The target was the protein component of ribonuclease P, the enzyme that trims precursor tRNAs.

Target sequence: MTPPETPTSGTATQGTESPAVSVCLDVMKKRSDFLAAARARKQGTKAMMVQARKRRATESVDPDVIRIGYTCSKKVGNAVARNRAKRRMREVARLVLPKVGKPGWDYVLIGRRDETAVRDFVSLQGDLKYALKKLHSDG

Starting binder sequence: HLSEEDQIDLAMEVRMNLYDTAMAHPGLSTEEIVARVRKMYEGKLDPAELKVFEEFIPEYREMMREKAQ

The two are predicted to dock like this:
Amino acid sequence: MTPPETPTSGTATQGTESPAVSVCLDVMKKRSDFLAAARARKQGTKAMMVQARKRRATESVDPDVIRIGYTCSKKVGNAVARNRAKRRMREVARLVLPKVGKPGWDYVLIGRRDETAVRDFVSLQGDLKYALKKLHSDG
Amino acid sequence: HLSEEDQIDLAMEVRMNLYDTAMAHPGLSTEEIVARVRKMYEGKLDPAELKVFEEFIPEYREMMREKAQ
């Protein structure tokens, strides 16, 4: 029943293969973390809005971790598309953030419900990459 | 009672809608933008949800004042 099926990074066992050298992605769940990101810089794209902030050194989160949050409300537009949008944002983030995300940063993806649900998947990846490029440049 | 996830989702969507409306209609005043976003949610929010919505309005106004200077 958990379609996201992200109980872990997808590797409950590792055998002897080299571990993923990519950064560790943690999913944000606390309202206070999302509110902190909501005050930060943001970049709109066709299919989502992306917010990003560099965590302060005084925060008690591992500075080597990237955190990611996903939001999409049911209140405006097609409620069925909302759940699909969240799944698609999770999929895109898992492909893009290990390569382009920065350790010590928090990101929030805000779905544009109907757009996110149907946008071509390669284009959706491009949207996130574009937003991160803009957000990682100074403002 | 509104779940924490639903509160977060609503708050972020409201902020996105304010931003999008401003970008799509650069000639609107802050209050015209707020009015348009309120219209999007008219009749759709119970009292707890309305509180989440209304919490962002003063913050949005302040942010817009800072940008205008």
């Amino acid at each position: 029943m958990t379609p996201p099926e992200t109980p872990t990074s997808g590797t409950a066992t590792q055998g002897t293969e080299s571990p993923a050298v990519s950064v560790c992605l943690d999913v944000m769940k606390k309202r206070s973390d999302f509110l902190a990101a909501a005050r930060a810089r943001k970049q709109g794209t066709k299919a989502m809005m992306v917010q990003a902030r560099k965590r302060r050194a005084t925060e008690s989160v591992d500075p080597d971790v990237i955190r990611i949050g996903y939001t999409c409300s049911k209140k405006v537009g097609n409620a069925v598309a909302r759940n699909r949008a969240k799944r698609r944002m999770r999929e895109v983030a898992r492909l893009v953030l290990p390569k382009v995300g920065k350790p010590g940063w928090d990101y929030v993806l805000i779905g544009r419900r109907d757009e996110t649900a149907v946008r071509d998947f390669v284009s959706l990846q491009g949207d996130l990459k574009y937003a991160l490029k803009k957000l990682h440049s100074d403002g | 009672h509104l779940s924490e996830e639903d509160q977060i989702d609503l708050a972020m969507e409201v902020r996105m809608n304010l931003y999008d409306t401003a970008m799509a209609h650069p000639g609107l005043s802050t209050e015209e933008i707020v009015a348009r976003v309120r219209k999007m949610y008219e009749g759709k929010l119970d009292p707890a949800e309305l509180k989440v919505f209304e919490e962002f309005i003063p913050e949005y106004r302040e942010m817009m004042r800072e940008k205008a200077q």

The target site combined a hydrophobic patch (F34, L35, A38, M49, I110) with a basic rim (R31, R39, K42, K75, R82, K86). All structures and binding effects described here were computed, not measured. Substitutions refer to the three-helix binder, and the residues they contacted belong to the target.

## Variant 1

The substitutions were Q to Y at position 7, E to M at 13 and L to I at 45. Q7 had grazed target R31, E13 had bonded to S73 and R113, and L45 had rested on K75. The predicted hold loosened greatly. No reliable pose emerged, leaving the cause unresolved.

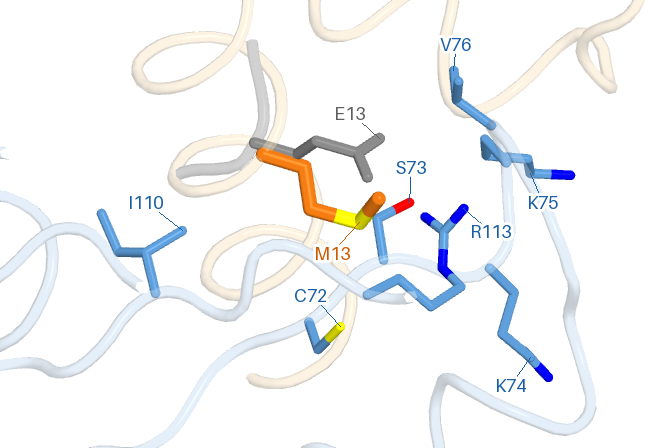
E to M at position 13 near target S73 and R113, overlaid on the earlier pose (old side chain gray, new orange, target blue). Only one of the repeated predictions is pictured each time, with dashes for its possible hydrogen bonds; the text counts only contacts that most of the models share.

## Variant 2

M became L at position 16, E became F at 59 and K became E at 67. M16 had contacted target M49, I110 and R112, E59 had paired with R39, and K67 had been free. Expected affinity remained essentially intact, and the starting design stayed the incumbent. L16 kept methionine's partners, while F59 packed against L35, A38 and R39. A new salt bridge from E67 to K42 perhaps offset the one surrendered.

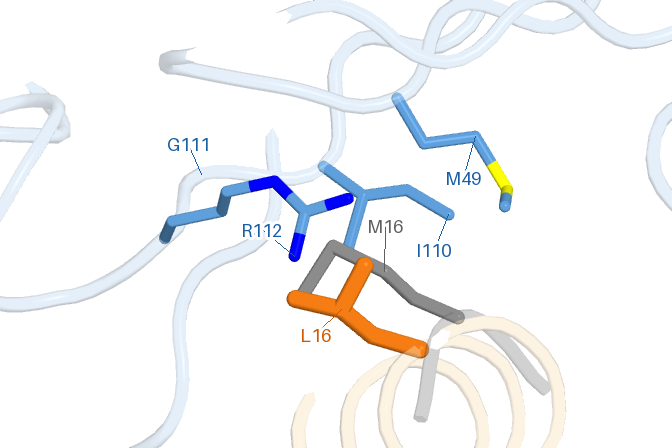
M to L at position 16, with target M49, I110 and R112.

## Variant 3

This variant carried E to D at position 13, Y to T at 41 and E to N at 59. The original residues had engaged target S73 and R113, V76, and R39, respectively. It was predicted to bind less strongly. The pose shifted and D13 reached the K74 backbone, but the shorter side chains relinquished R113, V76 and R39, plausibly explaining the decline.

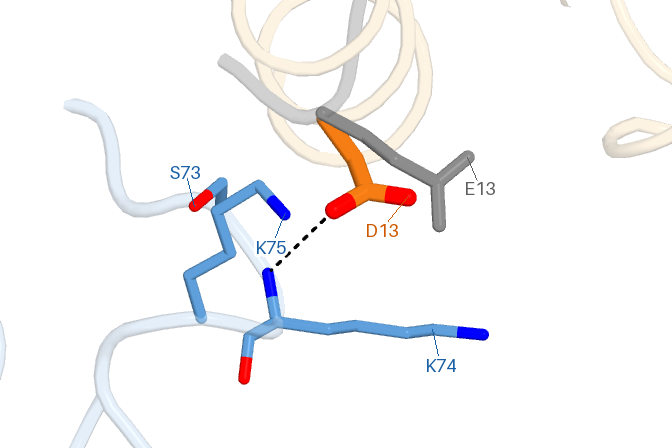
E to D at position 13 near target S73 and K74, with the old binder overlaid on the new pose.

## Variant 4

R became A at position 15, F became M at 56 and M became Q at 63. R15 had packed against target A38, while F56 and M63 had only brushed L35 and K42. Predicted affinity increased, making this the incumbent. In a shifted pose, M56 lay against A38 and R39, while Q63 and Y60 hydrogen-bonded to the R39 and A38 backbones. Removing a bulky cation may have let the third helix settle against this basic surface.

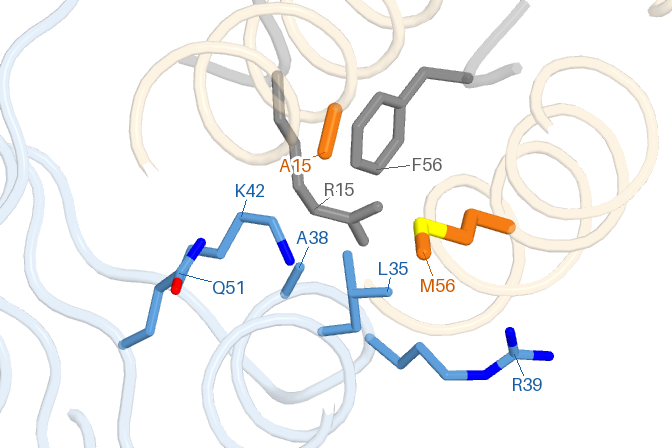
R to A at position 15 and F to M at 56, with target L35, A38 and R39.

## Variant 5

The substitutions were P to E at position 47, E to F at 59 and Q to M at 63. P47 had lacked a partner, whereas E59 and Q63 had held the side chain and backbone of target R39. The combination was likely a major setback. No dependable pose was found, possibly because neither hydrophobic replacement could supply those polar bonds.

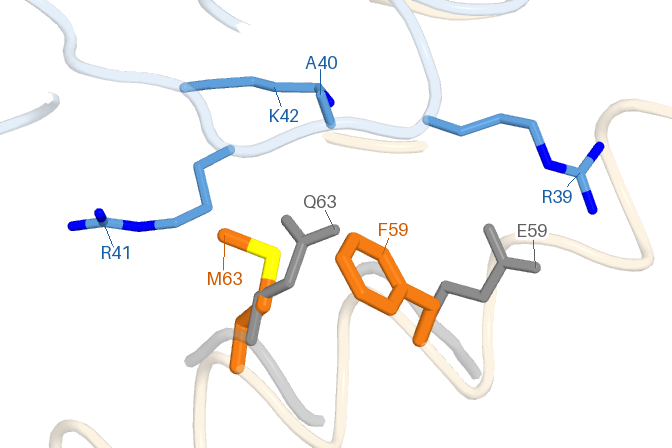
Q to M at position 63 and E to F at 59 near target R39, overlaid on the earlier pose.

## Variant 6

N became L at position 17, V became F at 52 and F became H at 53. N17 had hydrogen-bonded to target K75, V52 had grazed R39, and F53 had contacted L35. The modelled binder appeared to underperform the incumbent. F52 reached L35 and R39, but H53 hardly engaged, and the bonds from positions 17 and 63 disappeared. These losses perhaps outweighed the new packing.

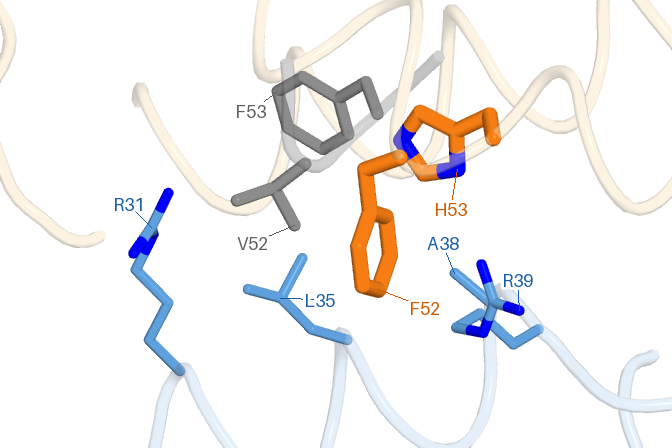
V to F at position 52 and F to H at 53, with target L35, A38 and R39.

## Variant 7

This variant carried A to L at position 11, L to I at 18, K to Q at 44 and E to D at 49. A11 had skimmed target R31 and L35, E49 had paired with R31, and the others had been free. The predicted hold tightened, and the variant became the incumbent. L11 packed against R31 and L35, plausibly filling space left by alanine, while D49 preserved the salt bridge. I18 and Q44 remained unengaged.

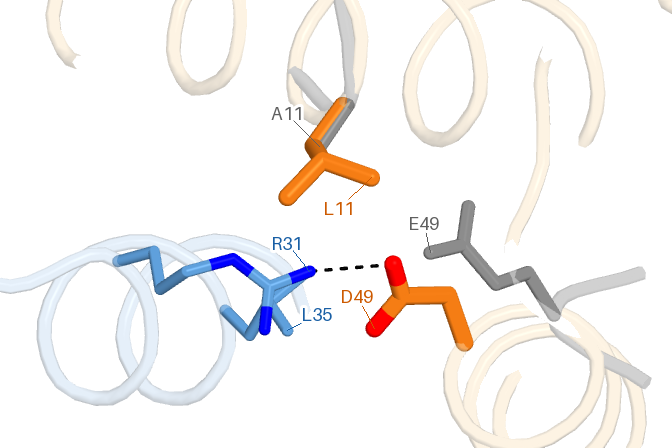
E to D at position 49 and A to L at 11, with target R31 and L35.

## Variant 8

M became L at position 16, D became Y at 20 and D became S at 46. M16 had contacted target K42, M49 and I110, and neither aspartate had a steady partner. The substitutions were expected to raise affinity and were carried forward. L16 retained the same contacts, S46 made none, and Y20 settled on target M49. The ring may have extended hydrophobic coverage, although its contribution was not isolated.

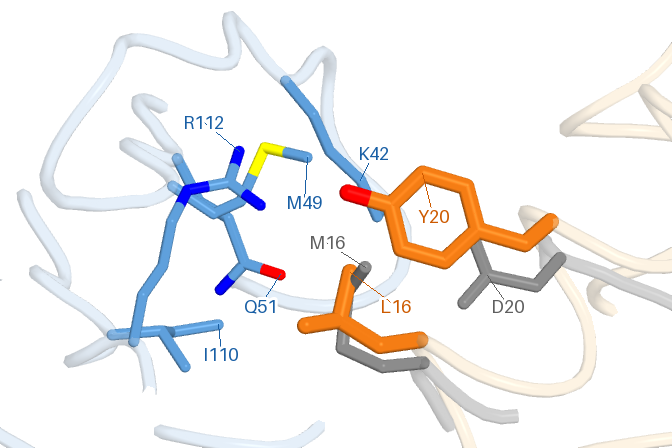
M to L at position 16 and D to Y at 20, with target K42, M49 and I110.

## Variant 9

The substitutions were I to F at position 8, L to V at 16, F to G at 53 and E to K at 55. I8 had contacted target R31 and F34, L16 had covered K42, M49 and I110, F53 had grazed L35, and E55 had paired with R39. Predicted binding was far weaker, without a credible pose. Charge reversal beside R39 and a helix-destabilizing glycine were both plausible causes.

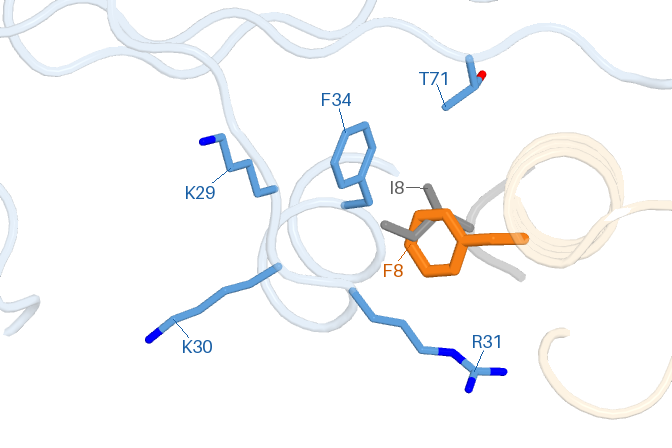
I to F at position 8, with target R31 and F34.

## Variant 10

S became D at position 46, D became E at 49, E became F at 59 and Q became M at 63. S46 had been free, D49 had paired with target R31, E59 had bonded to R39, and Q63 had engaged R39 and R41. Computed affinity decreased sharply. E49 kept its salt bridge, but F59 and M63 offered only packing, and E55 also released R39. Although F59 with M63 had been tolerated in variant 2, the shifted pose seemed to depend on polar bonds here.

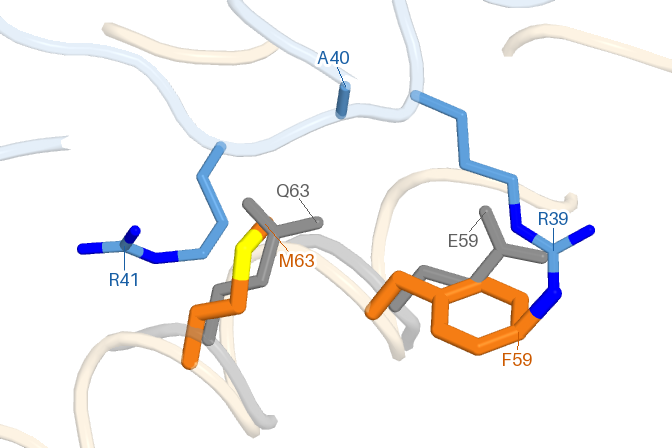
Q to M at position 63 and E to F at 59, with target R39 and R41.

## Variant 11

This variant carried E to D at position 4, D to N at 6, M to S at 12 and E to K at 13. E4 had brushed target K29 to R31, and D6 had brushed R82. M12 had contacted F34, A38 and T71, and E13 had rested on S73. The result was likely a setback. D4 and N6 had no partners, K13 stayed on S73, and S12 hydrogen-bonded to T71 but left F34 and A38. Reduced hydrophobic coverage and negative charge may both have mattered.

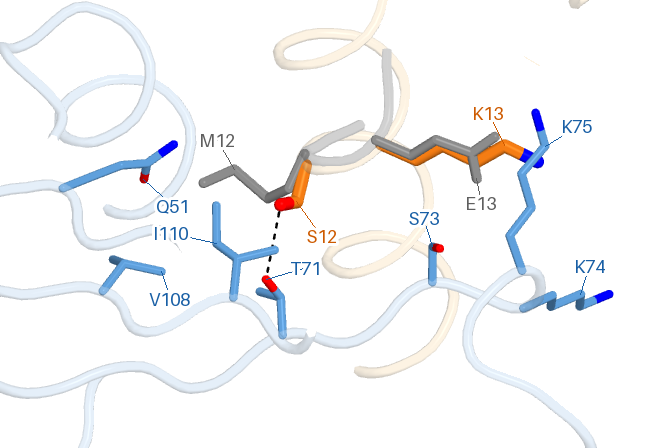
M to S at position 12 and E to K at 13, with target T71 and S73.

## Variant 12

E became Q at position 13, L became F at 16, F became I at 53 and Q became T at 63. These had respectively touched target S73, the surface around M49, L35 (marginally), and R39 and R41. The binder appeared to fall far below the incumbent, with no trustworthy pose. Crowding by F16 or the shorter reach of T63 could have contributed.

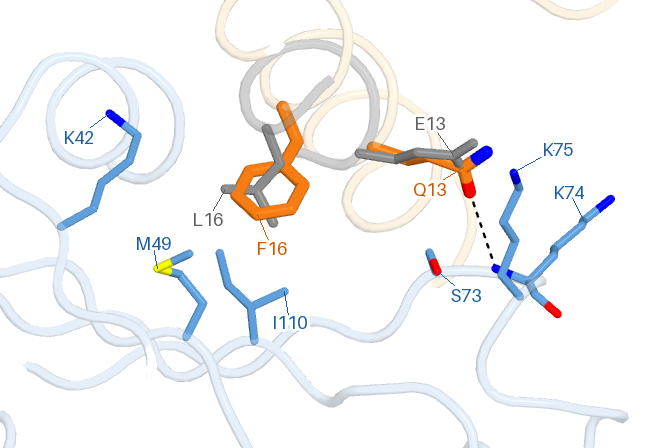
E to Q at position 13 and L to F at 16, with target S73, M49 and I110.

## Variant 13

The substitutions were M to V at position 12, D to W at 49 and E to Y at 59. M12 had contacted target F34, A38 and T71, while the acids had paired with R31 and R39. The predicted hold loosened. V12 exchanged A38 for I110, W49 lay on L35, and Y59 on R39. Aromatic packing apparently did not repay the lost salt bridges, including that of E55.

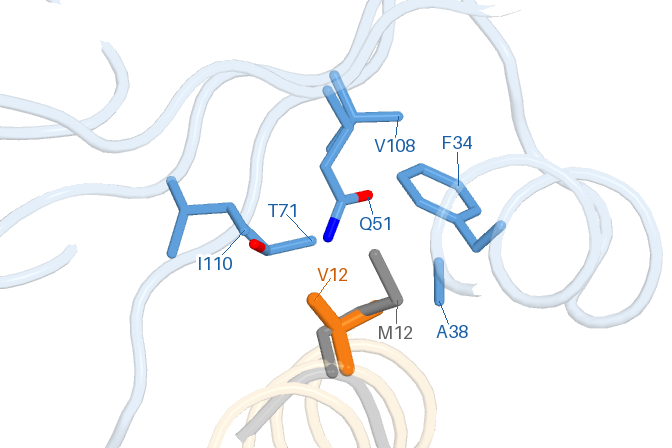
M to V at position 12, with target F34, A38, T71 and I110.

## Variant 14

L became E at position 2, M became Y at 12 and M became Q at 56. L2 had grazed target K74, M12 had contacted F34, A38 and T71, and M56 had rested on R39. Expected affinity was much lower. E2 was unengaged, Q56 touched A38 and R39, and Y12 packed widely, hydrogen-bonding to Q51 and the F34 and A38 backbones. However, L16 lost M49 and I110, suggesting that the ring displaced neighbouring packing.

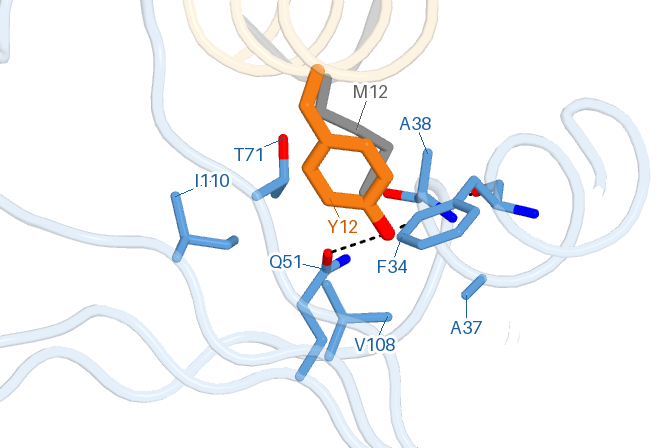
M to Y at position 12, with target F34, A38, Q51 and I110.

## Variant 15

This variant carried L to M at position 11, Y to E at 19 and E to L at 59. The incumbent residues had engaged target L35, K42 and R39, respectively. It was predicted to bind much less strongly. M11 contacted R31 and L35, and E19 paired with K42, but L59 merely packed against R39. The lost R39 salt bridge and the withdrawal of L16 and Y20 from target M49 plausibly dominated.

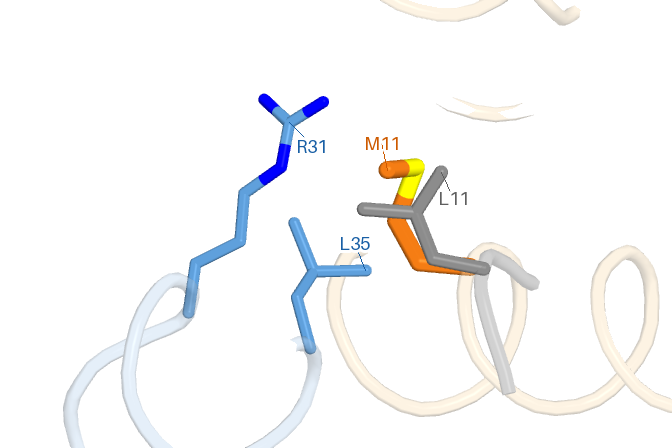
L to M at position 11, with target R31 and L35.

## Variant 16

E became K at position 4, M became K at 12 and E became V at 59. E4 had skimmed target K29 to R31, M12 had contacted F34, A38 and T71, and E59 had paired with R39. Predicted affinity dropped steeply, and no reliable pose remained. Burying lysine and adding positive charge against a basic target were probably both unfavorable.

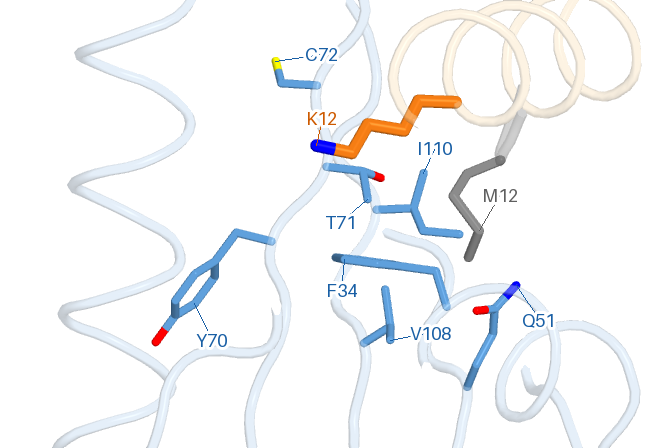
M to K at position 12, with target F34, T71 and I110.

## Variant 17

The substitutions were D to L at position 49, E to L at 55 and E to N at 66. D49 and E55 had formed salt bridges with target R31 and R39, while E66 had brushed R41. This was likely a severe setback. The pose was uncertain, consistent with removing acids that anchored the third helix.

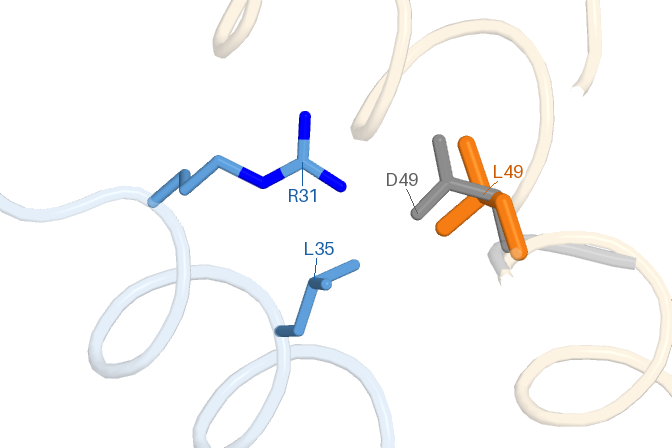
D to L at position 49 near target R31 and L35, overlaid on the earlier pose.

## Variant 18

D became Y at position 49, Y became V at 60 and E became Q at 66. D49 had paired with target R31, Y60 had engaged the A38 backbone, R39 and K42, and E66 had grazed R41. The modelled binder appeared weaker than the incumbent. Y49 hydrogen-bonded to R31 and touched L35, and E4 took over the salt bridge. Q66 was free, and V60 only brushed K42, suggesting that tyrosine's reach had mattered.

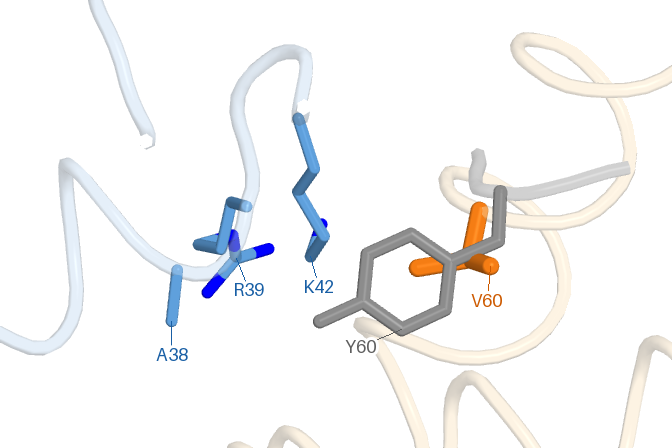
Y to V at position 60, with target A38, R39 and K42.

## Final design and target preferences

Variant 8, which retained the substitutions of variants 4 and 7, was best overall. It had a confidently modelled interface and was predicted to bind far better than the starting design.

Final sequence: HLSEEDQIDLLMEVALNIYYTAMAHPGLSTEEIVARVRKMYEGQLSPADLKVFEEMIPEYREQMREKAQ

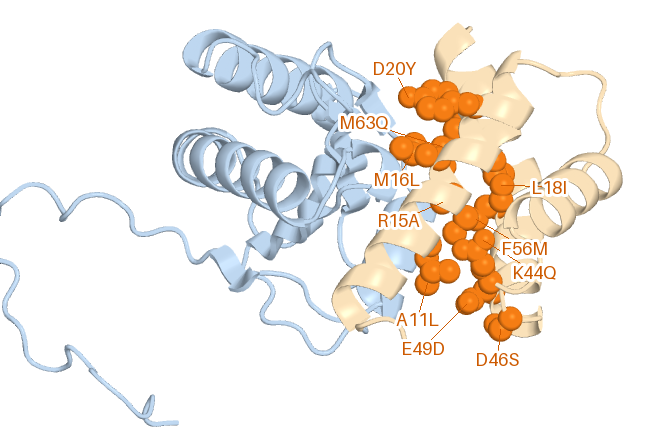
The final complex, with the target pale blue, the binder pale orange and side chains differing from the start as orange spheres.

The predictions favored a hydrophobic first-helix face: medium-sized side chains at binder positions 8, 11, 12 and 16 covering target F34, L35, A38 and I110, with tyrosines at 19 and 20 against K42 and M49. Around it they favored acids, with binder E5 and D9 pairing with target K86, D49 with R31, and E55 and E59 with R39. Binder M56 packed against R39, while Y60 and Q63 supplied hydrogen bonds to the target backbone.

The predictions disfavored replacing those third-helix acids with hydrophobic residues in the final pose, adding lysines facing the site, shortening positions 60 or 63, and making position 12 smaller, bulkier or charged. Because substitutions were always made in groups, these individual preferences remained inferences.